# Reading a nanobody interface on a Leisingera HMA domain

A tryptophan on a helix is the landmark of this site on the HMA domain-containing protein from Leisingera sp. ANG-M7. Beside that helix runs a strand whose backbone is available for hydrogen bonding. The binder is a nanobody of 125 residues. Every structure and outcome here is computed, and no effect on binding has been tested by experiment.

Target sequence: MSIVGWRPGVRTIDLINKVKDLKSCRLGVAKREVDLLLASGDFQIGFEIDADDWEEVVRELNSIGVDVEISEGN

Starting nanobody: QVQLVESGGGSVQAGGSLRLSCAASGQTSILSSLGWFRQAPGKEREGVAALSSEYHVKYYADSVKGRFTVSLDNAKNTVYLQMNSLKPEDTALYYCAASSRGLPKFRRPESWDYWGQGTQVTVSA

Computed backbone of the complex, before any changes:
């Protein structure tokens, strides 16, 4: 799953905290990735999620104000 | 009820491009997701690309990511599949599909409620 864009009104603090939780990383790492996403049209935040939870994650990320892409392999 | 009609299929040489269209009509306000599946002879139907504008999410099969782009014109209730850098293995019958139930999955074709009749795409070497 990848965060590929953002919309006007994106809740930046909530996004940083959500990225921290999704990637199980330090807050400073999550903040740097969010800063890159907001500053660059080409940067994407990629992460893995459990197959059982991705629908809920998509709904939450949408409410925060970001666009998401899912790639399904074999 | 919802009706789906595909168009834009045809024959093209490898490396070429095609754009498929799928017009949705009827009770389209109940739809949450629209997408594309394909089926080659003797193979199972597989997901290609899909989207939900409600959830701001796009789905791609790994085999088409970077080559195919799915998009939606909400005003026309029409989903498109832009297919670039086509390969012979992309040859298949392409189906439009839609769901009224959240975010359906490619691995569960039964979770997609509505289907078109299909449009043929043939890619020659």
């Amino acid at each position: 799953m990848s965060i590929v864009g953002w919309r006007p009104g994106v809740r930046t603090i909530d996004l940083i905290n959500k990225v921290k939780d999704l990637k199980s990383c330090r807050l400073g790492v999550a903040k740097r990735e969010v800063d890159l996403l907001l500053a660059s049209g080409d940067f994407q935040i990629g992460f893995e999620i459990d197959a059982d939870d991705w629908e809920e994650v998509v709904r939450e990320l949408n409410s925060i104000g970001v666009d998401v892409e899912i790639s399904e392999g074999n | 009820q919802v009706q789906l009609v595909e168009s834009g299929g045809g024959s093209v040489q490898a490396g070429g491009s095609l754009r498929l269209s799928c017009a949705a009509s009827g009770q389209t306000s109940i739809l949450s997701s629209l997408g594309w599946f394909r089926q080659a002879p003797g193979k199972e139907r597989e997901g290609v690309a899909a989207l939900s504008s409600e959830y701001h999410v796009k789905y791609y099969a790994d085999s088409v990511k970077g080559r195919f782009t799915v998009s939606l014109d909400n005003a026309k209730n029409t989903v498109y599949l832009q297919m670039n850098s086509l390969k012979p293995e992309d040859t298949a019958l392409y189906y439009c599909a839609a769901s009224s139930r959240g975010l359906p999955k490619f691995r569960r074709p039964e979770s997609w409620d509505y289907w078109g009749q299909g449009t043929q795409v043939t890619v020659s070497a």

Numbering is sequential along each chain and follows no antibody scheme. At the start, binder His56, Lys58, Tyr60 and Asp62, in the CDR2 loop and adjoining framework, form backbone hydrogen bonds with target Val68, Ile70 and Glu72. Binder Leu103, in CDR3, rests against the landmark, target Trp54. Each step modifies the best design so far, called the parent.

## Step 1: tyrosine 55 to phenylalanine, leucine 103 to alanine, lysine 105 to arginine, arginine 107 to leucine

Versus the parent, this variant is predicted to bind worse. In the parent, binder Tyr55 lies against target Arg59, and Leu103 covers target Trp54, Glu55 and Val58. The variant has no reliable pose. Alanine probably leaves that helical patch uncovered, though any of the four substitutions could contribute.

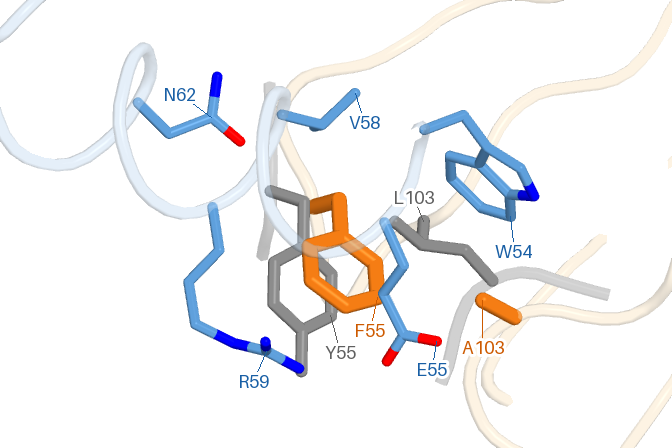
Tyrosine 55 to phenylalanine and leucine 103 to alanine near target Trp54 and Arg59, with old side chains gray, new ones orange and target residues blue. Only one of the repeated predictions is pictured each time, with dashes for its possible hydrogen bonds; the discussion ignores those that don't recur across predictions.

## Step 2: leucine 103 to aspartate, lysine 105 to arginine, phenylalanine 106 to tryptophan

With these CDR3 substitutions, predicted binding weakens, and the complex is too uncertain to read. Aspartate plausibly suits the patch poorly, bringing negative charge toward target Glu55 and greasy Val58. Tryptophan also adds bulk where binder Phe106 meets target Glu72, so the cause stays open.

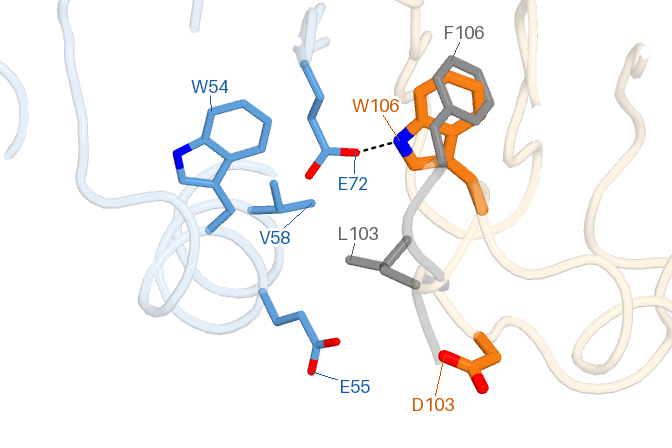
Leucine 103 to aspartate and phenylalanine 106 to tryptophan, near target Trp54, Glu55 and Glu72.

## Step 3: serine 33 to alanine, leucine 103 to phenylalanine, lysine 105 to arginine, phenylalanine 106 to leucine

This variant shows better predicted binding and becomes the parent. Binder Phe103 keeps leucine's helix contacts and also reaches target Ile70. Where lysine only grazed target Trp54, Arg105 lies against it and forms a salt bridge with target Glu72. Leu106 adds a hydrogen bond to Glu72 through its backbone.

Binder Tyr59 loses touch with Trp54, and position 33, in CDR1, has no consistent contact before or after. Credit belongs to the set, since arginine 105 also appears in both weaker variants.

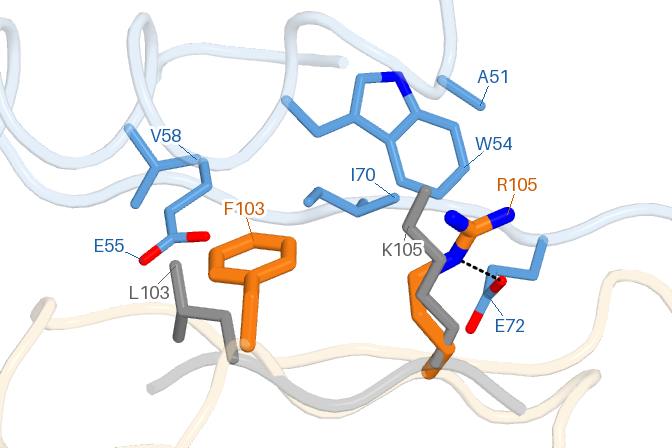
Leucine 103 to phenylalanine and lysine 105 to arginine, near target Trp54, Ile70 and Glu72.

## Step 4: leucine 106 to tryptophan

With tryptophan in place, predicted binding falls sharply. Binder Leu106 both touches and hydrogen-bonds to target Glu72, whereas the variant cannot be placed reliably. The starting design accommodates phenylalanine here, so the larger double ring may simply exceed the available room.

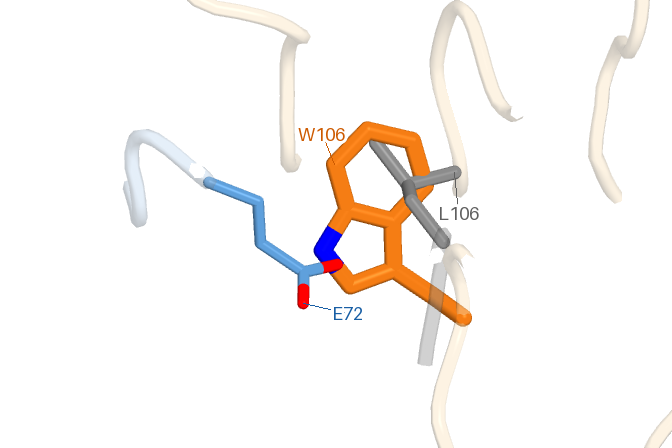
Leucine 106 to tryptophan beside target Glu72, overlaid on the parent's pose.

## Step 5: glutamate 54 to aspartate, arginine 105 to phenylalanine, leucine 106 to phenylalanine

Versus the parent, this trio is predicted to bind far worse, with no dependable pose. Binder Glu54 only brushes target Asn62, so the CDR3 substitutions are likelier causes. Phenylalanine at 105 might still lie against target Trp54, but it cannot pair with the charge of target Glu72.

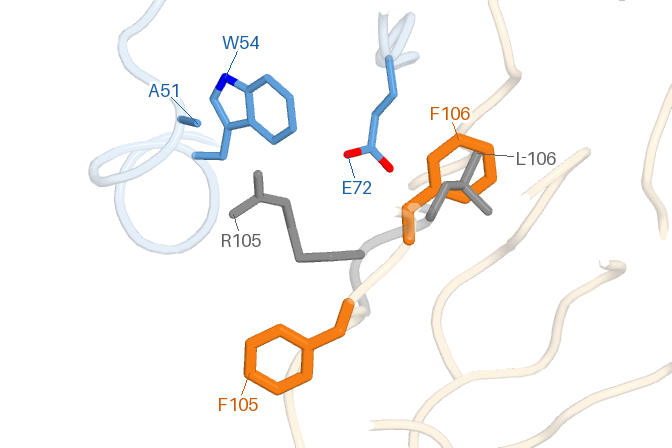
Arginine 105 and leucine 106, each to phenylalanine, overlaid on the parent's pose near target Trp54 and Glu72.

## Step 6: tyrosine 59 to phenylalanine

With this CDR2 substitution, predicted binding holds about steady, and the parent stays. The ring keeps target Ile70 and picks up target Trp54, while binder Phe103 slips off target Val58. Tyrosine's hydroxyl appears dispensable.

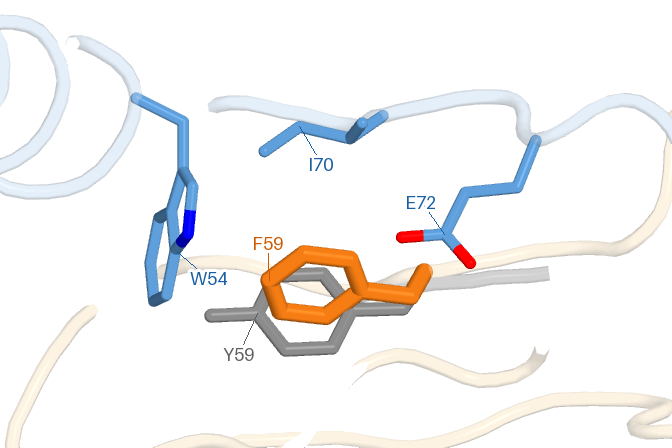
Tyrosine 59 to phenylalanine, near target Trp54, Ile70 and Glu72.

## Step 7: valine 57 to isoleucine, arginine 105 to serine, leucine 106 to serine

This variant shows much poorer predicted binding and no trustworthy placement. Binder Val57 nestles among target Val58, Val68 and Ile70, where isoleucine might crowd. The serines, meanwhile, give up the charge and nonpolar surface that meet target Glu72. These possibilities cannot be separated.

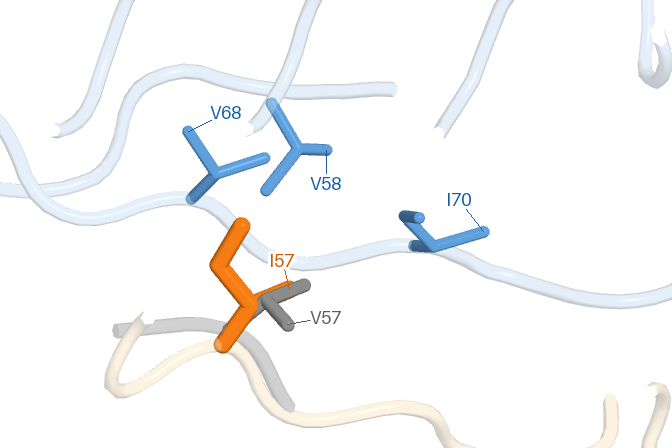
Valine 57 to isoleucine, overlaid on the parent's pose among target Val58, Val68 and Ile70.

## Step 8: phenylalanine 103 to proline

With proline in place, predicted binding falls steeply, and the pose becomes uncertain. Binder Phe103 spans target Trp54, Glu55, Val58 and Ile70, linking helix to strand. Proline is probably too short to do this, and its constrained backbone may also reshape CDR3.

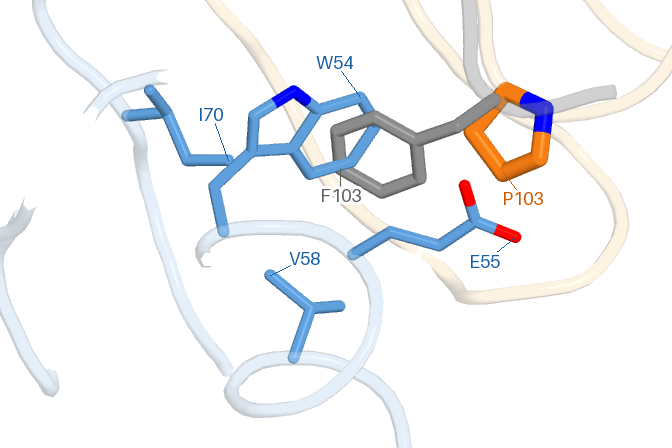
Phenylalanine 103 to proline, facing target Trp54, Glu55, Val58 and Ile70.

## Step 9: histidine 56 to asparagine, phenylalanine 103 to arginine, leucine 106 to lysine, arginine 107 to threonine

Versus the parent, this combination is expected to bind far worse, and no clear complex emerges. It replaces binder His56, which touches target Arg7 and Asn62, and Arg107, which forms a salt bridge with target Glu72. It also puts charges at two nonpolar contact positions, 103 and 106. Several losses may add up.

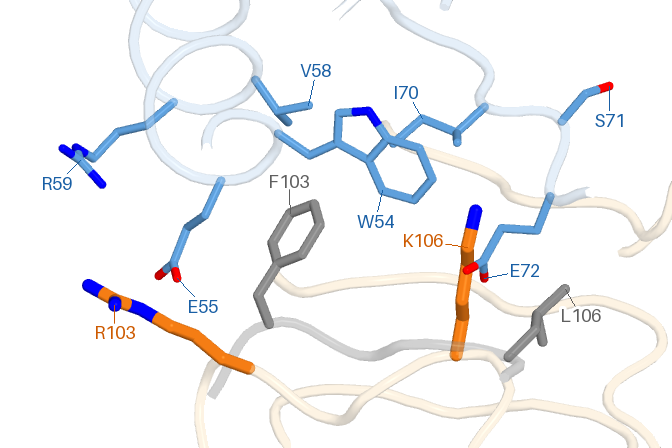
Phenylalanine 103 to arginine and leucine 106 to lysine, overlaid on the parent's pose near target Trp54, Ile70 and Glu72.

## Step 10: tyrosine 55 to leucine, tyrosine 59 to phenylalanine, proline 109 to leucine

With these substitutions, predicted binding improves, and all three are carried forward. Binder Leu55 gives up tyrosine's hydrogen bond to target Glu55 but stays against target Val58 and Arg59. Binder Phe59 extends from target Ile70 to Trp54 and Glu72, and binder Glu54 gains a salt bridge with Arg59. Binder Phe103 loses Val58, and Arg105 leaves Trp54.

Phenylalanine 59 alone is neutral in step 6, which points toward the other substitutions or the combination. Position 109, in CDR3, makes no lasting target contact, so any effect there is presumably indirect.

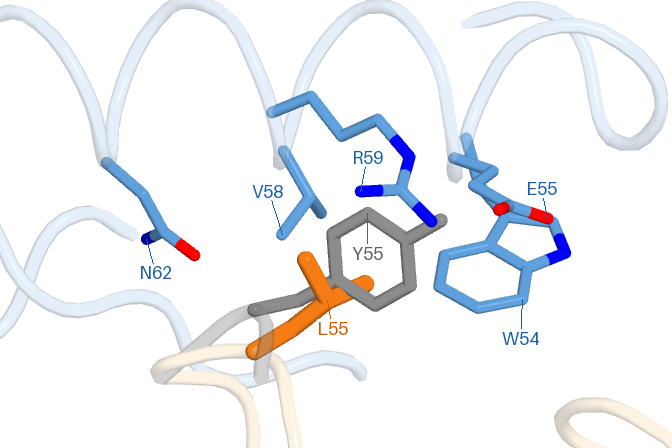
Tyrosine 55 to leucine, near target Glu55, Val58 and Arg59.

## Step 11: leucine 55 to serine

The serine variant shows far poorer predicted binding and cannot be positioned with confidence. Binder Leu55 covers target Val58 and Arg59. Arginine has a long hydrocarbon stem beneath its charge, and a small polar serine probably offers too little surface to cover such neighbours.

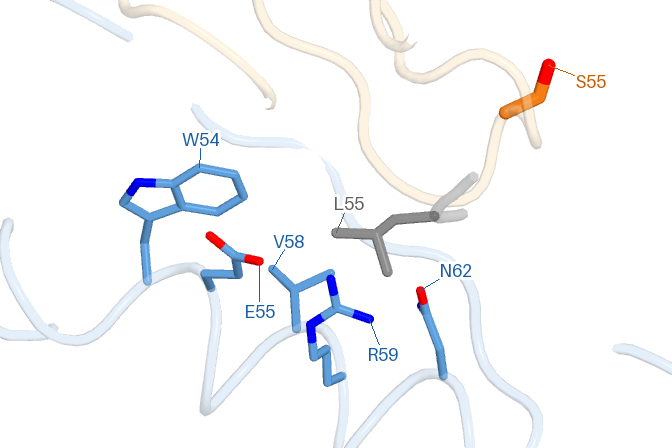
Leucine 55 to serine, overlaid on the parent's pose near target Val58 and Arg59.

## Step 12: phenylalanine 59 to methionine

With methionine in place, predicted binding stays roughly level, and the parent is kept. Binder Met59 retains target Ile70 and Glu72 but misses Trp54, and the salt bridge from binder Glu54 to target Arg59 disappears. A flexible nonpolar chain seems to serve about as well as a ring.

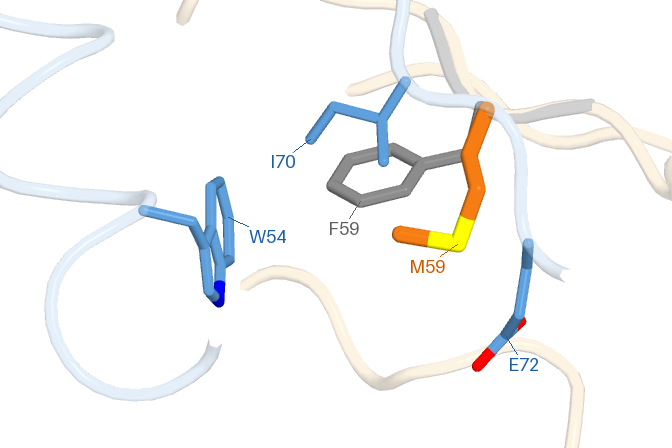
Phenylalanine 59 to methionine, near target Trp54, Ile70 and Glu72.

## Step 13: lysine 58 to methionine

Versus the parent, this CDR2 variant is predicted to bind worse. Binder Met58 keeps the backbone hydrogen bonds to target Val68 and Ile70 and even adds contact with target Glu69, so the contacts do not explain the decline. Lysine's positive charge may be useful near that glutamate.

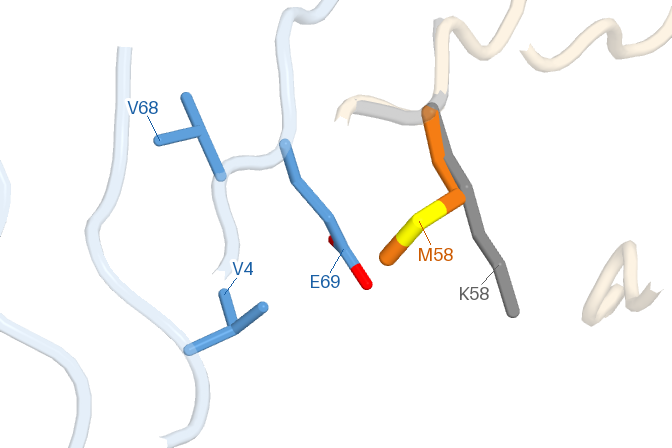
Lysine 58 to methionine, near target Val68 and Glu69.

## Step 14: glycine 102 to alanine

With this CDR3 substitution, predicted binding improves greatly, giving a new parent. Glycine has no consistent target contact, and alanine only skims target Arg59. Elsewhere, binder Phe103 gains contact with target Val58 and Ile70, and binder Lys65 meets target Ser71, while binder Leu55 leaves Val58 and Phe59 leaves Trp54.

So faint a direct contact hardly accounts for the gain. Alanine permits fewer backbone conformations than glycine, and may steady the loop that presents Phe103.

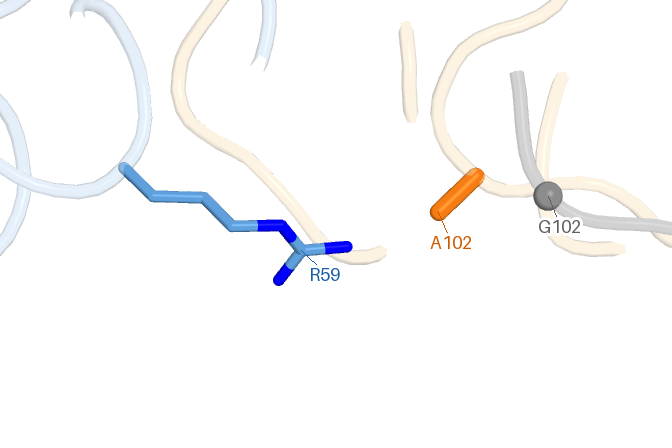
Glycine 102 to alanine near target Arg59, with the old binder overlaid on the new pose.

## Step 15: leucine 55 to glycine, arginine 105 to glutamine, leucine 106 to alanine

This variant shows much poorer predicted binding and lacks a credible pose. Glycine removes the side chain against target Arg59, glutamine cannot form the salt bridge to target Glu72, and alanine offers Glu72 less surface. Both loops probably lose grip.

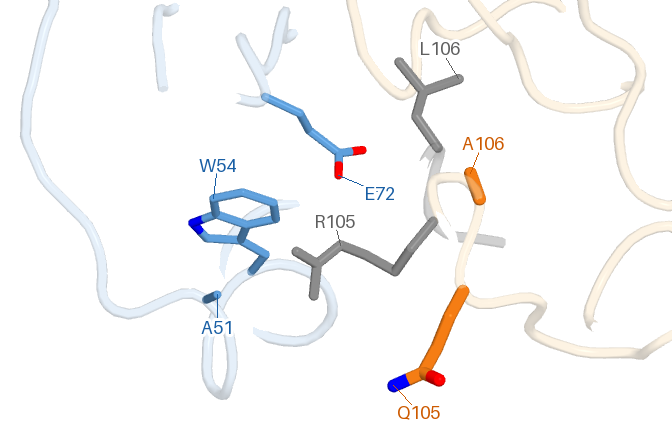
Arginine 105 to glutamine and leucine 106 to alanine, overlaid on the parent's pose near target Trp54 and Glu72.

## Step 16: leucine 55 to isoleucine, histidine 56 to asparagine, phenylalanine 59 to leucine, leucine 106 to phenylalanine

With these four in place, predicted binding falls a long way. Binder Ile55 adds target Val58, and Asn56 gains a hydrogen bond to target Asp67. However, Asn56 loses histidine's packing against target Arg7, Asn62 and Asp67, along with its backbone bond to Val68. Leu59 hardly reaches target Ile70, and Phe106 lacks the backbone bond to target Glu72. Weaker strand pairing is a plausible shared cause.

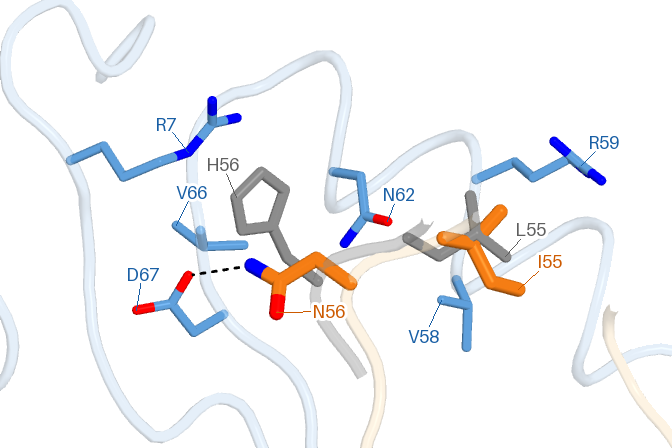
Histidine 56 to asparagine and leucine 55 to isoleucine, near target Arg7, Arg59, Asn62 and Asp67.

## Step 17: leucine 55 to serine

Versus the parent, which now carries Ala102, the serine variant is again predicted to bind far worse, with an unresolved pose. Binder Leu55 touches only target Arg59 in this parent, yet its bulk still appears to matter.

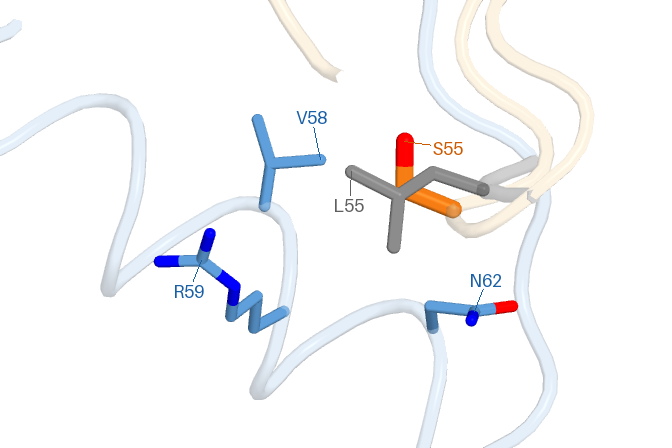
Leucine 55 to serine, near target Val58, Arg59 and Asn62.

## Step 18: phenylalanine 103 to proline, arginine 105 to histidine, leucine 106 to tyrosine, arginine 107 to serine

With these CDR3 substitutions, predicted binding weakens severely. Binder Pro103 keeps target Trp54 and Glu55 but loses Val58 and Ile70. His105 and Tyr106 hold no stable contact, and Ser107 gives up arginine's hold on target Gly73 and Asn74. New contacts from binder Leu55, Phe59 and Asp62 apparently cannot make up for a largely disengaged loop.

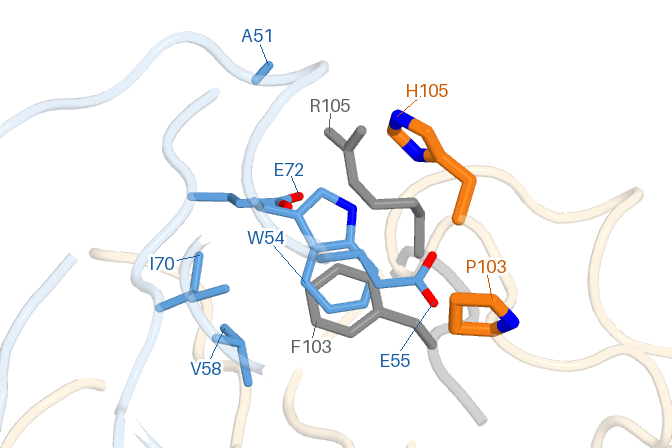
Phenylalanine 103 to proline and arginine 105 to histidine, near target Trp54, Val58, Ile70 and Glu72.

## Step 19: leucine 55 to phenylalanine, alanine 102 to arginine, phenylalanine 103 to tyrosine, leucine 106 to lysine

This variant shows far poorer predicted binding and no convincing placement. Binder Arg102 could repel target Arg59, and Tyr103 might press a hydroxyl toward nonpolar target Val58 and Ile70. The leucines against target Arg59 and Glu72 are also replaced, so no single cause stands out.

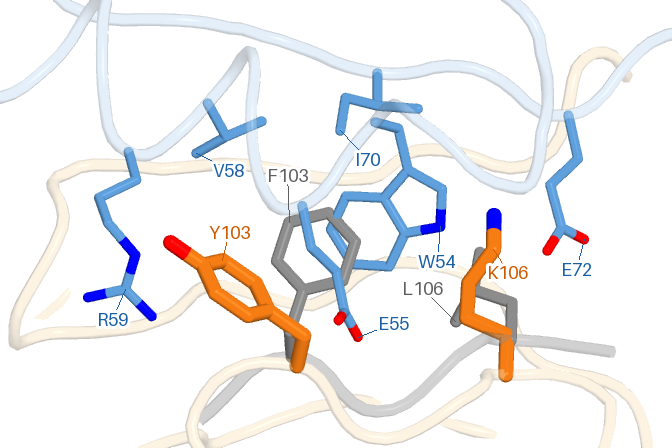
Phenylalanine 103 to tyrosine and leucine 106 to lysine, near target Val58, Ile70 and Glu72.

## The resulting design

The best design overall comes from step 14 and carries the substitutions of steps 3, 10 and 14. It is predicted to bind far better than the start, with a confidently modelled interface.

Final nanobody: QVQLVESGGGSVQAGGSLRLSCAASGQTSILSALGWFRQAPGKEREGVAALSSELHVKFYADSVKGRFTVSLDNAKNTVYLQMNSLKPEDTALYYCAASSRAFPRLRRLESWDYWGQGTQVTVSA

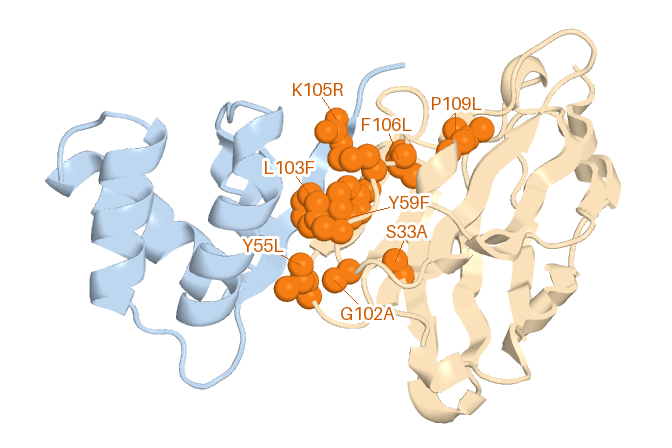
The final complex, with the target pale blue, the binder pale orange and side chains that differ from the start as orange spheres.

## What this target wants

The predictions favor backbone pairing along target Val68, Ile70 and Glu72, supplied by binder His56, Lys58, Tyr60 and Asp62. Beside it, they favor nonpolar cover for target Trp54, Val58 and Ile70, with phenylalanine at binder position 103, valine at 57 and alanine at 102, possibly as a loop support. Position 59 accepts tyrosine, phenylalanine or methionine.

At the edges, they favor leucine at binder position 55 against target Arg59, and leucine at 106 against target Glu72. Binder Arg105 pairs with Glu72 and Arg107 holds the target's tail, although neither arginine is tested alone.

The clearest substitutions to avoid, each predicted to weaken binding by itself, are serine at binder position 55, methionine at 58, proline at 103 and tryptophan at 106. Charges at 103 or 106 also fare poorly in the predictions, but are seen only in combinations.